The target is a thioredoxin family protein from Roseivirga.

Target sequence: MIKSGFIGCLLYCSTTVWAQVNWMNFEQLDSALTKAPKPTVVFLEAEWCAYCKKMQKEAFTDTAIQQLLNDKFYAVKLDIENPNPCVFDGKVFNGASNKGFHEMAYLFAEEGEVPVTPTLAILDMEFKFLTIKRNYLSRKELLNLLRKAH

Starting minibinder: QSKPSASSRFLRAMNPDVLAKALIRYAKYLEENPDGSEDTREQIREAAEAVESGELSVAEVIRALSDEAETSLIQYVIETRR

Structure prediction before any mutation:
């Protein structure tokens, strides 16, 4: 007897083609936090950032990392050279220009220093600081960090 | 509901040690470069003194800032990193 329903069920449960990080921007995060509290992961990147591209290719493609980010966190990505302003927490933050990077990026910089990429920050359910890494993170390092934070 | 009167997500997301240093430096900056309302300058000075002395945490003092004082601190944080 052919188990066609079993095969069909496997195809519906297979999300590897669909599985990628559900990246949002800060305006989308603002709306999401208003509706429901969750911890947040922020990833700062730039087009010229080779380590950022390596993390996107090798860490953020990992199925366990994708499942954690999509299920347990709000995942936010910012290109620090994004020229578009955003509204966050009722305030306007200007985009990148000849005067500097996107203003939201400065939230994650050391005092008196420009933002660096890659940067990965984790905030708790109330959007309070938990941890920040201003360096490349391997797949294993990122997975361990995410498991500790949720 | 509405968040407590003066606490922004931006300042809460900062590393508290970094925010404390920024607050203290902003208070010193305002002593040499008076700007904004006298009430804002007084709030920033008192908040910085409480944090520097260890009487209050930076989280406690930020929560008590008016909207004007909070916005001015955010602008200072951004401008000093450009």
């Amino acid at each position: 007897m052919i188990k066609s329903g079993f095969i069909g069920c496997l195809l519906y449960c297979s999300t590897t083609v669909w599985a990628q990080v559900n990246w949002m921007n800060f305006e989308q995060l603002d709306s999401a936090l208003t509706k429901a509290p969750k911890p947040t992961v922020v990833f700062l990147e730039a087009e010229w950032c080779a380590y950022c591209k390596k993390m996107q290719k090798e860490a953020f493609t990992d199925t366990a990392i994708q499942q954690l980010l999509n299920d347990k966190f709000y995942a936010v990505k910012l290109d620090i050279e994004n020229p578009n302003p955003c509204v966050f927490d009722g305030k306007v933050f200007n985009g990148a220009s000849n005067k500097g990077f996107h203003e939201m990026a400065y939230l994650f910089a050391e005092e008196g220093e420009v933002p660096v990429t890659p940067t990965l920050a984790i905030l708790d359910m109330e959007f309070k600081f938990l941890t920040i890494k201003r360096n490349y993170l391997s797949r294993k390092e990122l997975l361990n960090l995410l498991r500790k934070a949720h | 509901q509405s968040k407590p009167s003066a606490s922004s997500r931006f300042l809460r997301a900062m590393n508290p040690d970094v925010l404390a240093k920024a607050l203290i430096r902003y208070a010193k900056y305002l002593e040499e470069n008076p700007d904004g309302s006298e009430d804002t300058r007084e709030q920033i000075r008192e908040a910085a003194e409480a944090v520097e002395s260890g009487e209050l945490s930076v989280a406690e003092v930020i929560r008590a800032l008016s909207d004007e004082a909070e916005t001015s601190l955010i602008q200072y944080v951004i401008e000093t990193r450009r």

Every structure and effect described here came from a computer prediction of the complex, and none was measured.

## Mutant 1: A13E

The starting design served as the first baseline. Its A13, in helix 1, sat against the target's L107, L123 and F127. With A13E, the binder was predicted to bind far more weakly, and no reliable arrangement of the complex emerged. Glutamate probably brought both excess bulk and a poorly solvated charge into a hydrophobic spot.

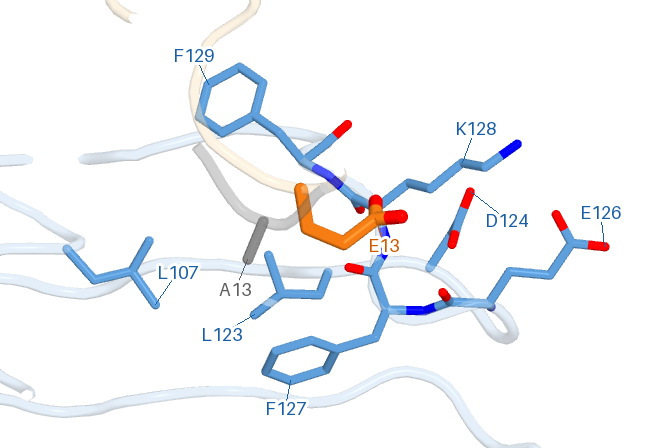
A13E laid onto the baseline pose near the target's L107, L123 and F127, with the old side chain in gray, the new one in orange and target residues in blue. In every panel, a dashed line is a polar contact in that particular model; some don't hold up in repeat predictions, and the text doesn't count them.

## Mutant 2: A13Y and A22Y

This mutant put tyrosine at the same position and at A22 in helix 2, which only grazed the target's E111. The predicted effect was strongly negative, and the binder's placement became uncertain. A ring may have been too large for the space around position 13, although A22Y could have contributed.

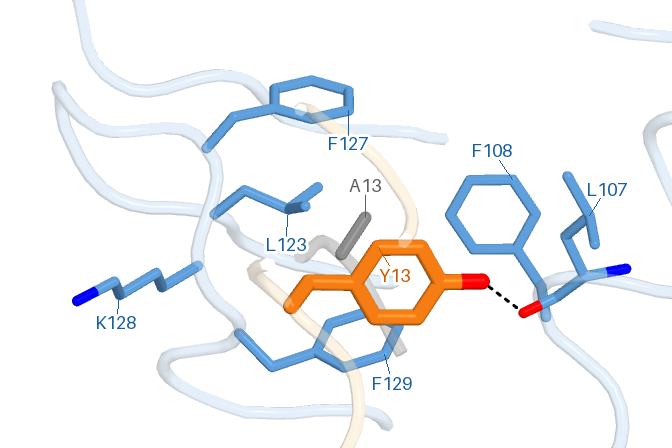
A13Y with the target's L107, F108, L123, F127 and F129.

## Mutant 3: N15V and R81Y

The binder's loop residue N15 rested on the target's F129. R81, in helix 5, lay against the target's Y106, A109 and E113 and hydrogen-bonded to the backbone of Y106 and E110. With N15V and R81Y together, the modelled interface deteriorated.

V15 still touched F129, while Y81 met the target's Y106, E111 and G112 without making hydrogen bonds. Losing those bonds was a plausible cause, though the two mutations were not separated. A new salt bridge from the binder's D67 to the target's K91 did not make up the difference.

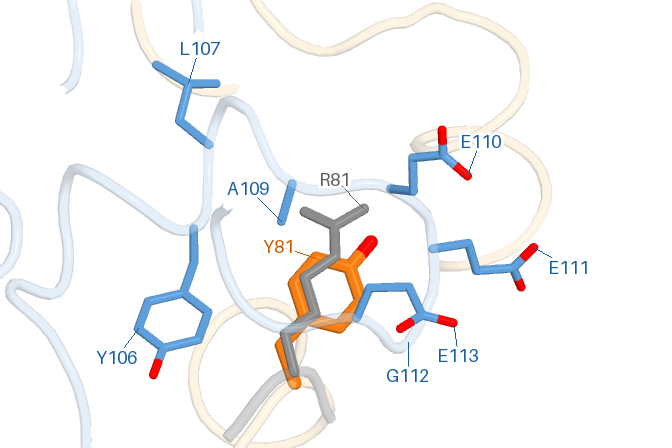
R81Y beside the target's Y106 and the stretch from A109 to E113.

## Mutant 4: R9A and A22F

R9, in helix 1, formed a salt bridge with the target's D30, touched its L33, F88, D89 and F127, and made a backbone hydrogen bond to D89. R9A was paired with A22F at the edge of the interface. The pair was predicted to be severely damaging and gave no trustworthy pose. Alanine could supply neither arginine's charge nor its reach, making R9A the likelier culprit, but it was not tested alone.

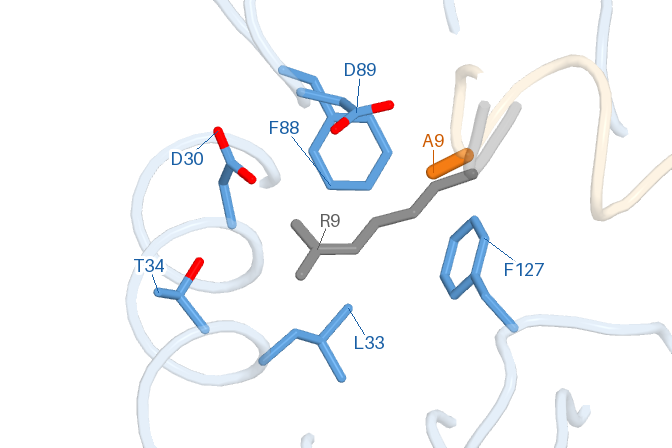
R9A with the target's D30, L33, F88, D89 and F127.

## Mutant 5: A13L

A13L offered a larger hydrophobic side chain to the target's L107, L123 and F127, which alanine had touched. Predicted binding became much weaker, with no dependable model of the complex. Since leucine matched the greasy surroundings and still fared badly, size looked like the common problem with glutamate, tyrosine and leucine. Helix 1 probably approached the target too closely here to fit them.

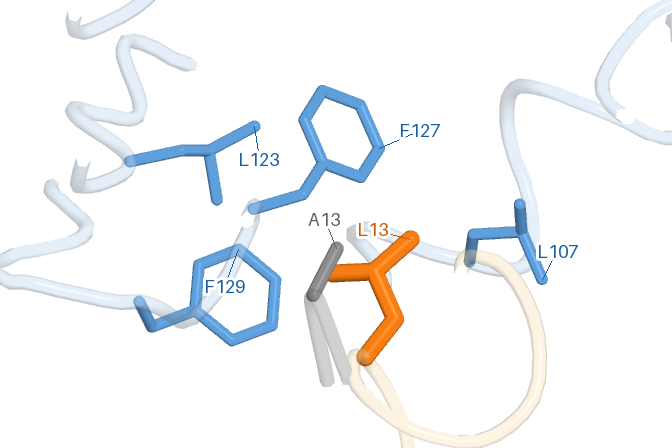
A13L among the target's L107, L123, F127 and F129.

## Mutant 6: M14R and I78T

M14, just after helix 1, touched the target's L107, and I78 in helix 5 leaned on the target's F93, E103 and Y106. Under M14R and I78T the modelled interface deteriorated sharply, leaving the binding geometry unresolved. Both mutations made a hydrophobic contact more polar, and either or both could have been responsible.

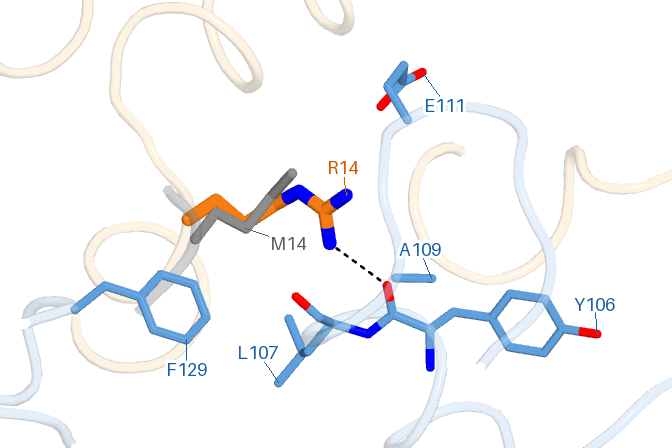
M14R near the target's Y106, L107, E111 and F129.

## Mutant 7: F10Q and A22N

F10, in helix 1, nestled against the target's F93, M104 and L107. F10Q was combined with A22N, at the position that skimmed the target's E111. The pair was predicted to be tolerated, leaving the design about level with the baseline.

Q10 stayed against F93 and L107, reached the target's D89 and hydrogen-bonded to the backbone of its F88. N22 remained peripheral. The binder's A13, D67 and I74 also gained contacts with the target's F108, K91 and F93, respectively. These additions may have offset the missing ring, but the mutations were not kept.

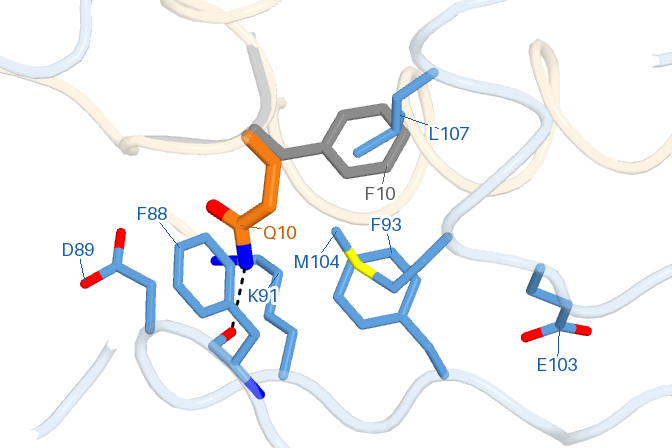
F10Q with the target's F88, D89, F93, M104 and L107.

## Mutant 8: T71W

T71, in helix 5, made only marginal contact with the target's K91. The T71W mutant was predicted to bind more tightly and became the new baseline.

Tryptophan lay against both K91 and the target's F93, and the binder's I74 now reached F93 too. The broad indole ring probably covered surface that threonine had left open. Lysine can be a good partner for such a ring because much of its side chain is hydrocarbon.

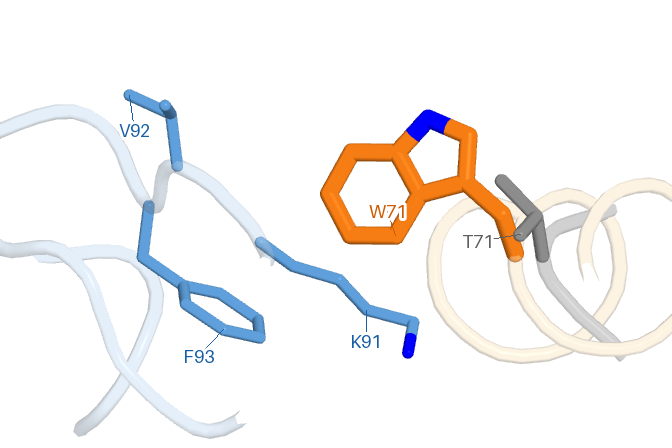
T71W beside the target's K91, V92 and F93.

## Mutant 9: R9K

R9K kept the positive charge at the position that paired with the target's D30 and touched its L33, F88, D89 and F127. The predicted effect was positive, and K9 joined W71 in the baseline.

Lysine preserved those contacts and the backbone hydrogen bond while adding a second salt bridge, to D89. Its compact charged tip apparently sat where it could serve both aspartates, with its carbon chain still against the hydrophobic residues.

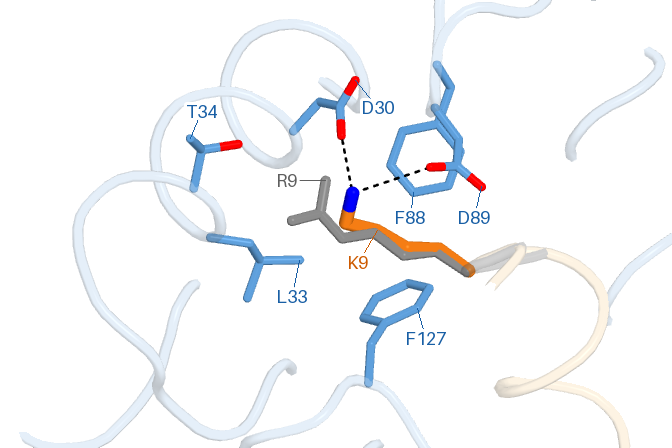
R9K with the target's D30, L33, F88, D89 and F127.

## Mutant 10: W71L

W71L swapped the ring that covered the target's K91 and F93 for a smaller aliphatic side chain. This mutant was predicted to bind more weakly, so tryptophan stayed. L71 touched K91 but lost F93, and a new contact between the binder's I74 and K91 did not compensate. Together with threonine, this suggested that the position needed enough breadth to span both target residues.

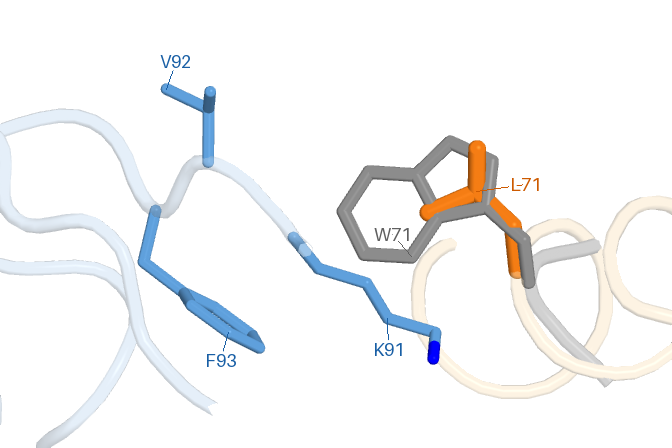
W71L next to the target's K91, V92 and F93.

## Mutant 11: P16I and R25I

Both mutations fell in helix 2, where P16 touched the target's F129 and R25 formed a salt bridge with the target's E111. With isoleucine at both positions, the predicted effect was negative.

Neither isoleucine held a lasting contact with the target. In helix 1, R12 lost its contacts with the target's E126 and K128, while F10 traded the target's F93 for F88, F108 and F127. The missing salt bridge could explain the decline, but so could the loss of proline at the start of the helix.

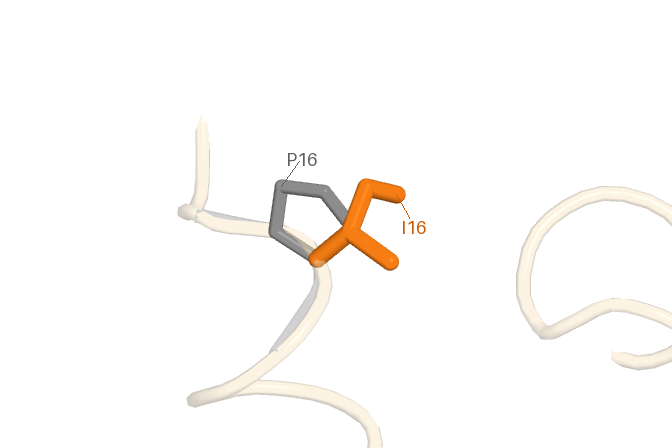
P16I with the old binder laid onto the new pose and no target residue near enough to be drawn.

## Mutant 12: R81Q

In this baseline, the binder's R81 touched the target's Y106, A109, G112 and E113 and hydrogen-bonded to the backbone of E110. R81Q left predicted binding essentially unchanged, and arginine was retained. Glutamine kept all of those neighbors except A109 and bonded to the backbone of E113 instead. A flexible hydrogen-bonding side chain thus seemed sufficient here, even without a charge.

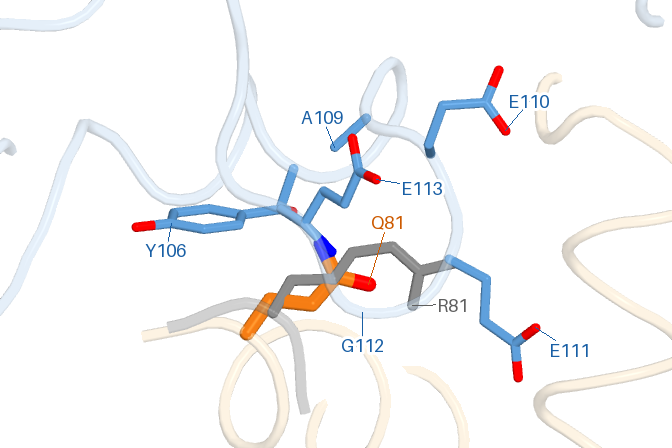
R81Q alongside the target's Y106, A109, E110, G112 and E113.

## Mutant 13: I78W

I78W placed a large ring in helix 5 where isoleucine met the target's F93, E103 and Y106. It was predicted to be highly damaging, and the binder could no longer be positioned with confidence. Unlike T71, I78 was already well surrounded, so tryptophan probably had no room.

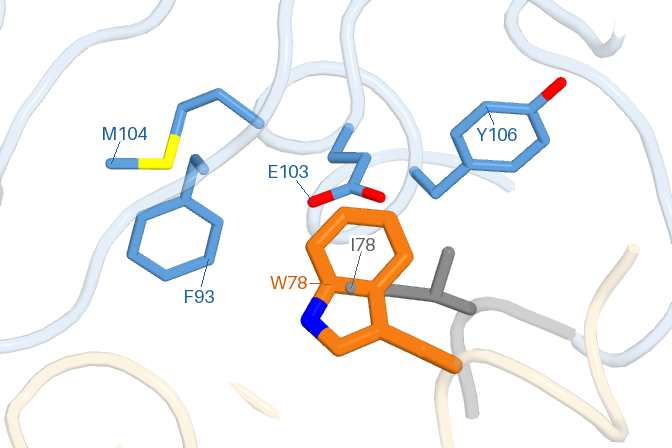
I78W among the target's F93, E103, M104 and Y106.

## Mutant 14: S7K and S8L

Two serines in the loop before helix 1 each just brushed the target's D89. With S7K and S8L, the modelled interface improved, and both mutations entered the baseline.

L8 settled against the target's D89 and K91, while K7 remained marginal. That pointed to the leucine, though lysine's charge might have helped near the aspartate and neither was tested alone. The binder's F10 moved from the target's F93 to F88, F108 and F127, and its R12 let go of the target's E126 and K128. The same shifts had accompanied a decline in mutant 11, so they could not explain the gain by themselves.

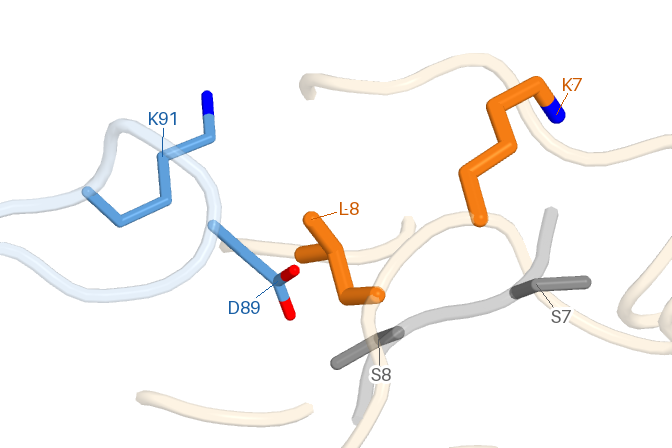
S8L and S7K near the target's D89 and K91.

## Mutant 15: K9E

K9E reversed the charge of the binder residue that bridged the target's D30 and D89. The mutant was predicted to bind far more weakly and yielded no credible pose. Glutamate would have replaced two salt bridges with repulsion. With arginine, lysine and the alanine double mutant, this made a consistent case for a positive charge at position 9.

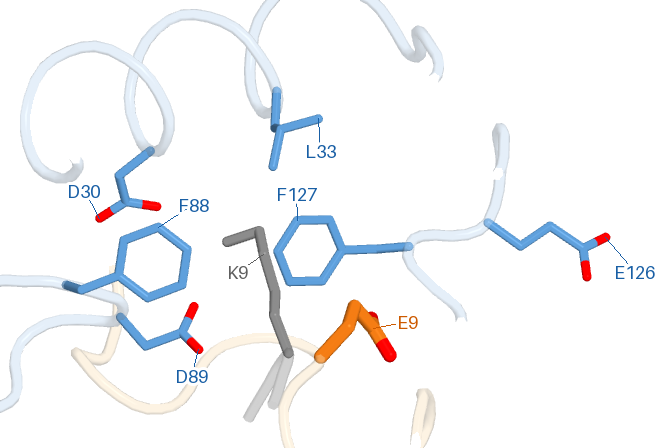
K9E laid onto the baseline pose, with the target's D30, L33, F88, D89 and F127.

## Mutant 16: L8F

L8F enlarged the binder's loop residue that lay against the target's D89 and K91. The modelled interface deteriorated badly. F8 left both partners and touched the target's L33 instead. Helix 1 also shifted its contacts: F10 exchanged the target's F108 for F93, and the backbone hydrogen bond to the target's F129 passed from A13 to R12. The rigid ring may not have fitted leucine's site, though these changes did not clearly account for so large a drop.

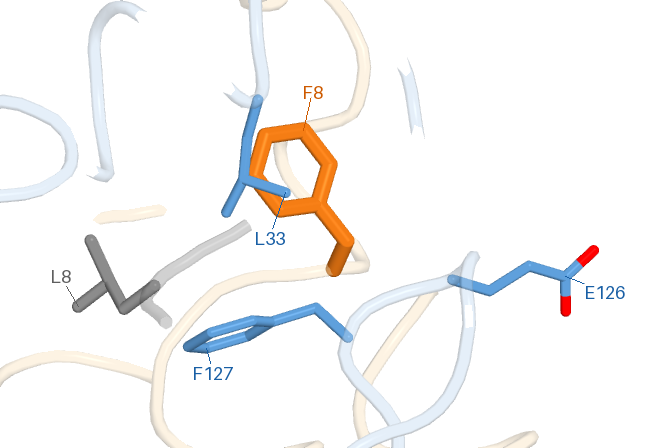
L8F with the old binder laid onto the new pose, showing the target's L33, E126 and F127.

## Mutant 17: R81W

The binder's R81 now touched the target's Y106 and A109 and hydrogen-bonded to the backbone of both. For R81W, the predicted effect was strongly negative. Like tyrosine before it, tryptophan met the target's Y106, E111 and G112 but made no hydrogen bond. Arginine and glutamine could presumably bend toward the backbone of this target loop in a way that the bulky rings could not.

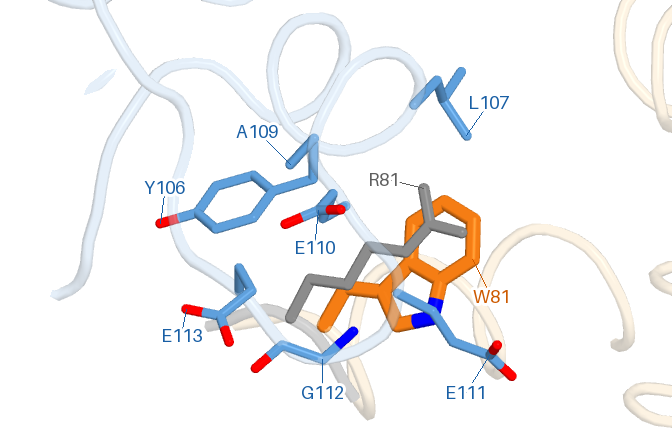
R81W beside the target's Y106 and the stretch from A109 to E113.

## The final design

The best design was mutant 14, carrying S7K, S8L, R9K and T71W. Its interface was modelled with confidence, and it was predicted to bind far more tightly than the starting design.

Final sequence: QSKPSAKLKFLRAMNPDVLAKALIRYAKYLEENPDGSEDTREQIREAAEAVESGELSVAEVIRALSDEAEWSLIQYVIETRR

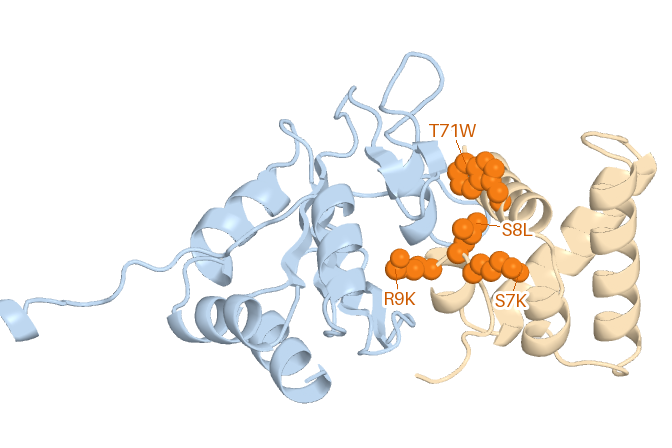
The final complex, with the target in pale blue, the binder in pale orange and the side chains that differ from the start as orange spheres.

## What the target wants

The predictions favored a binder that gripped mainly through helices 1 and 5. In and just before helix 1, they favored lysine at 9 to bridge the target's D30 and D89, a small residue at 13 against its F127 and F129, and leucine at 8, introduced together with K7. The binder's F10 sat in a hydrophobic cluster that included the target's F26, F88, L107 and F108, although glutamine was tolerated there in an earlier double mutant.

In helix 5, they favored a broad ring at 71 over the target's K91 and F93, isoleucine at 78 against its F93 and Y106, and a flexible hydrogen-bond donor at 81. Salt bridges from the binder's R25, D67 and R82 to the target's E111, K91 and E103, respectively, completed the modelled interface, though none was tested in isolation.

The predictions argued against a negative charge at binder position 9, larger side chains at 13, and bulky rings at 8, 78 or 81. Added bulk was favored where a small residue had only grazed the target, and even there its shape had to suit the surface.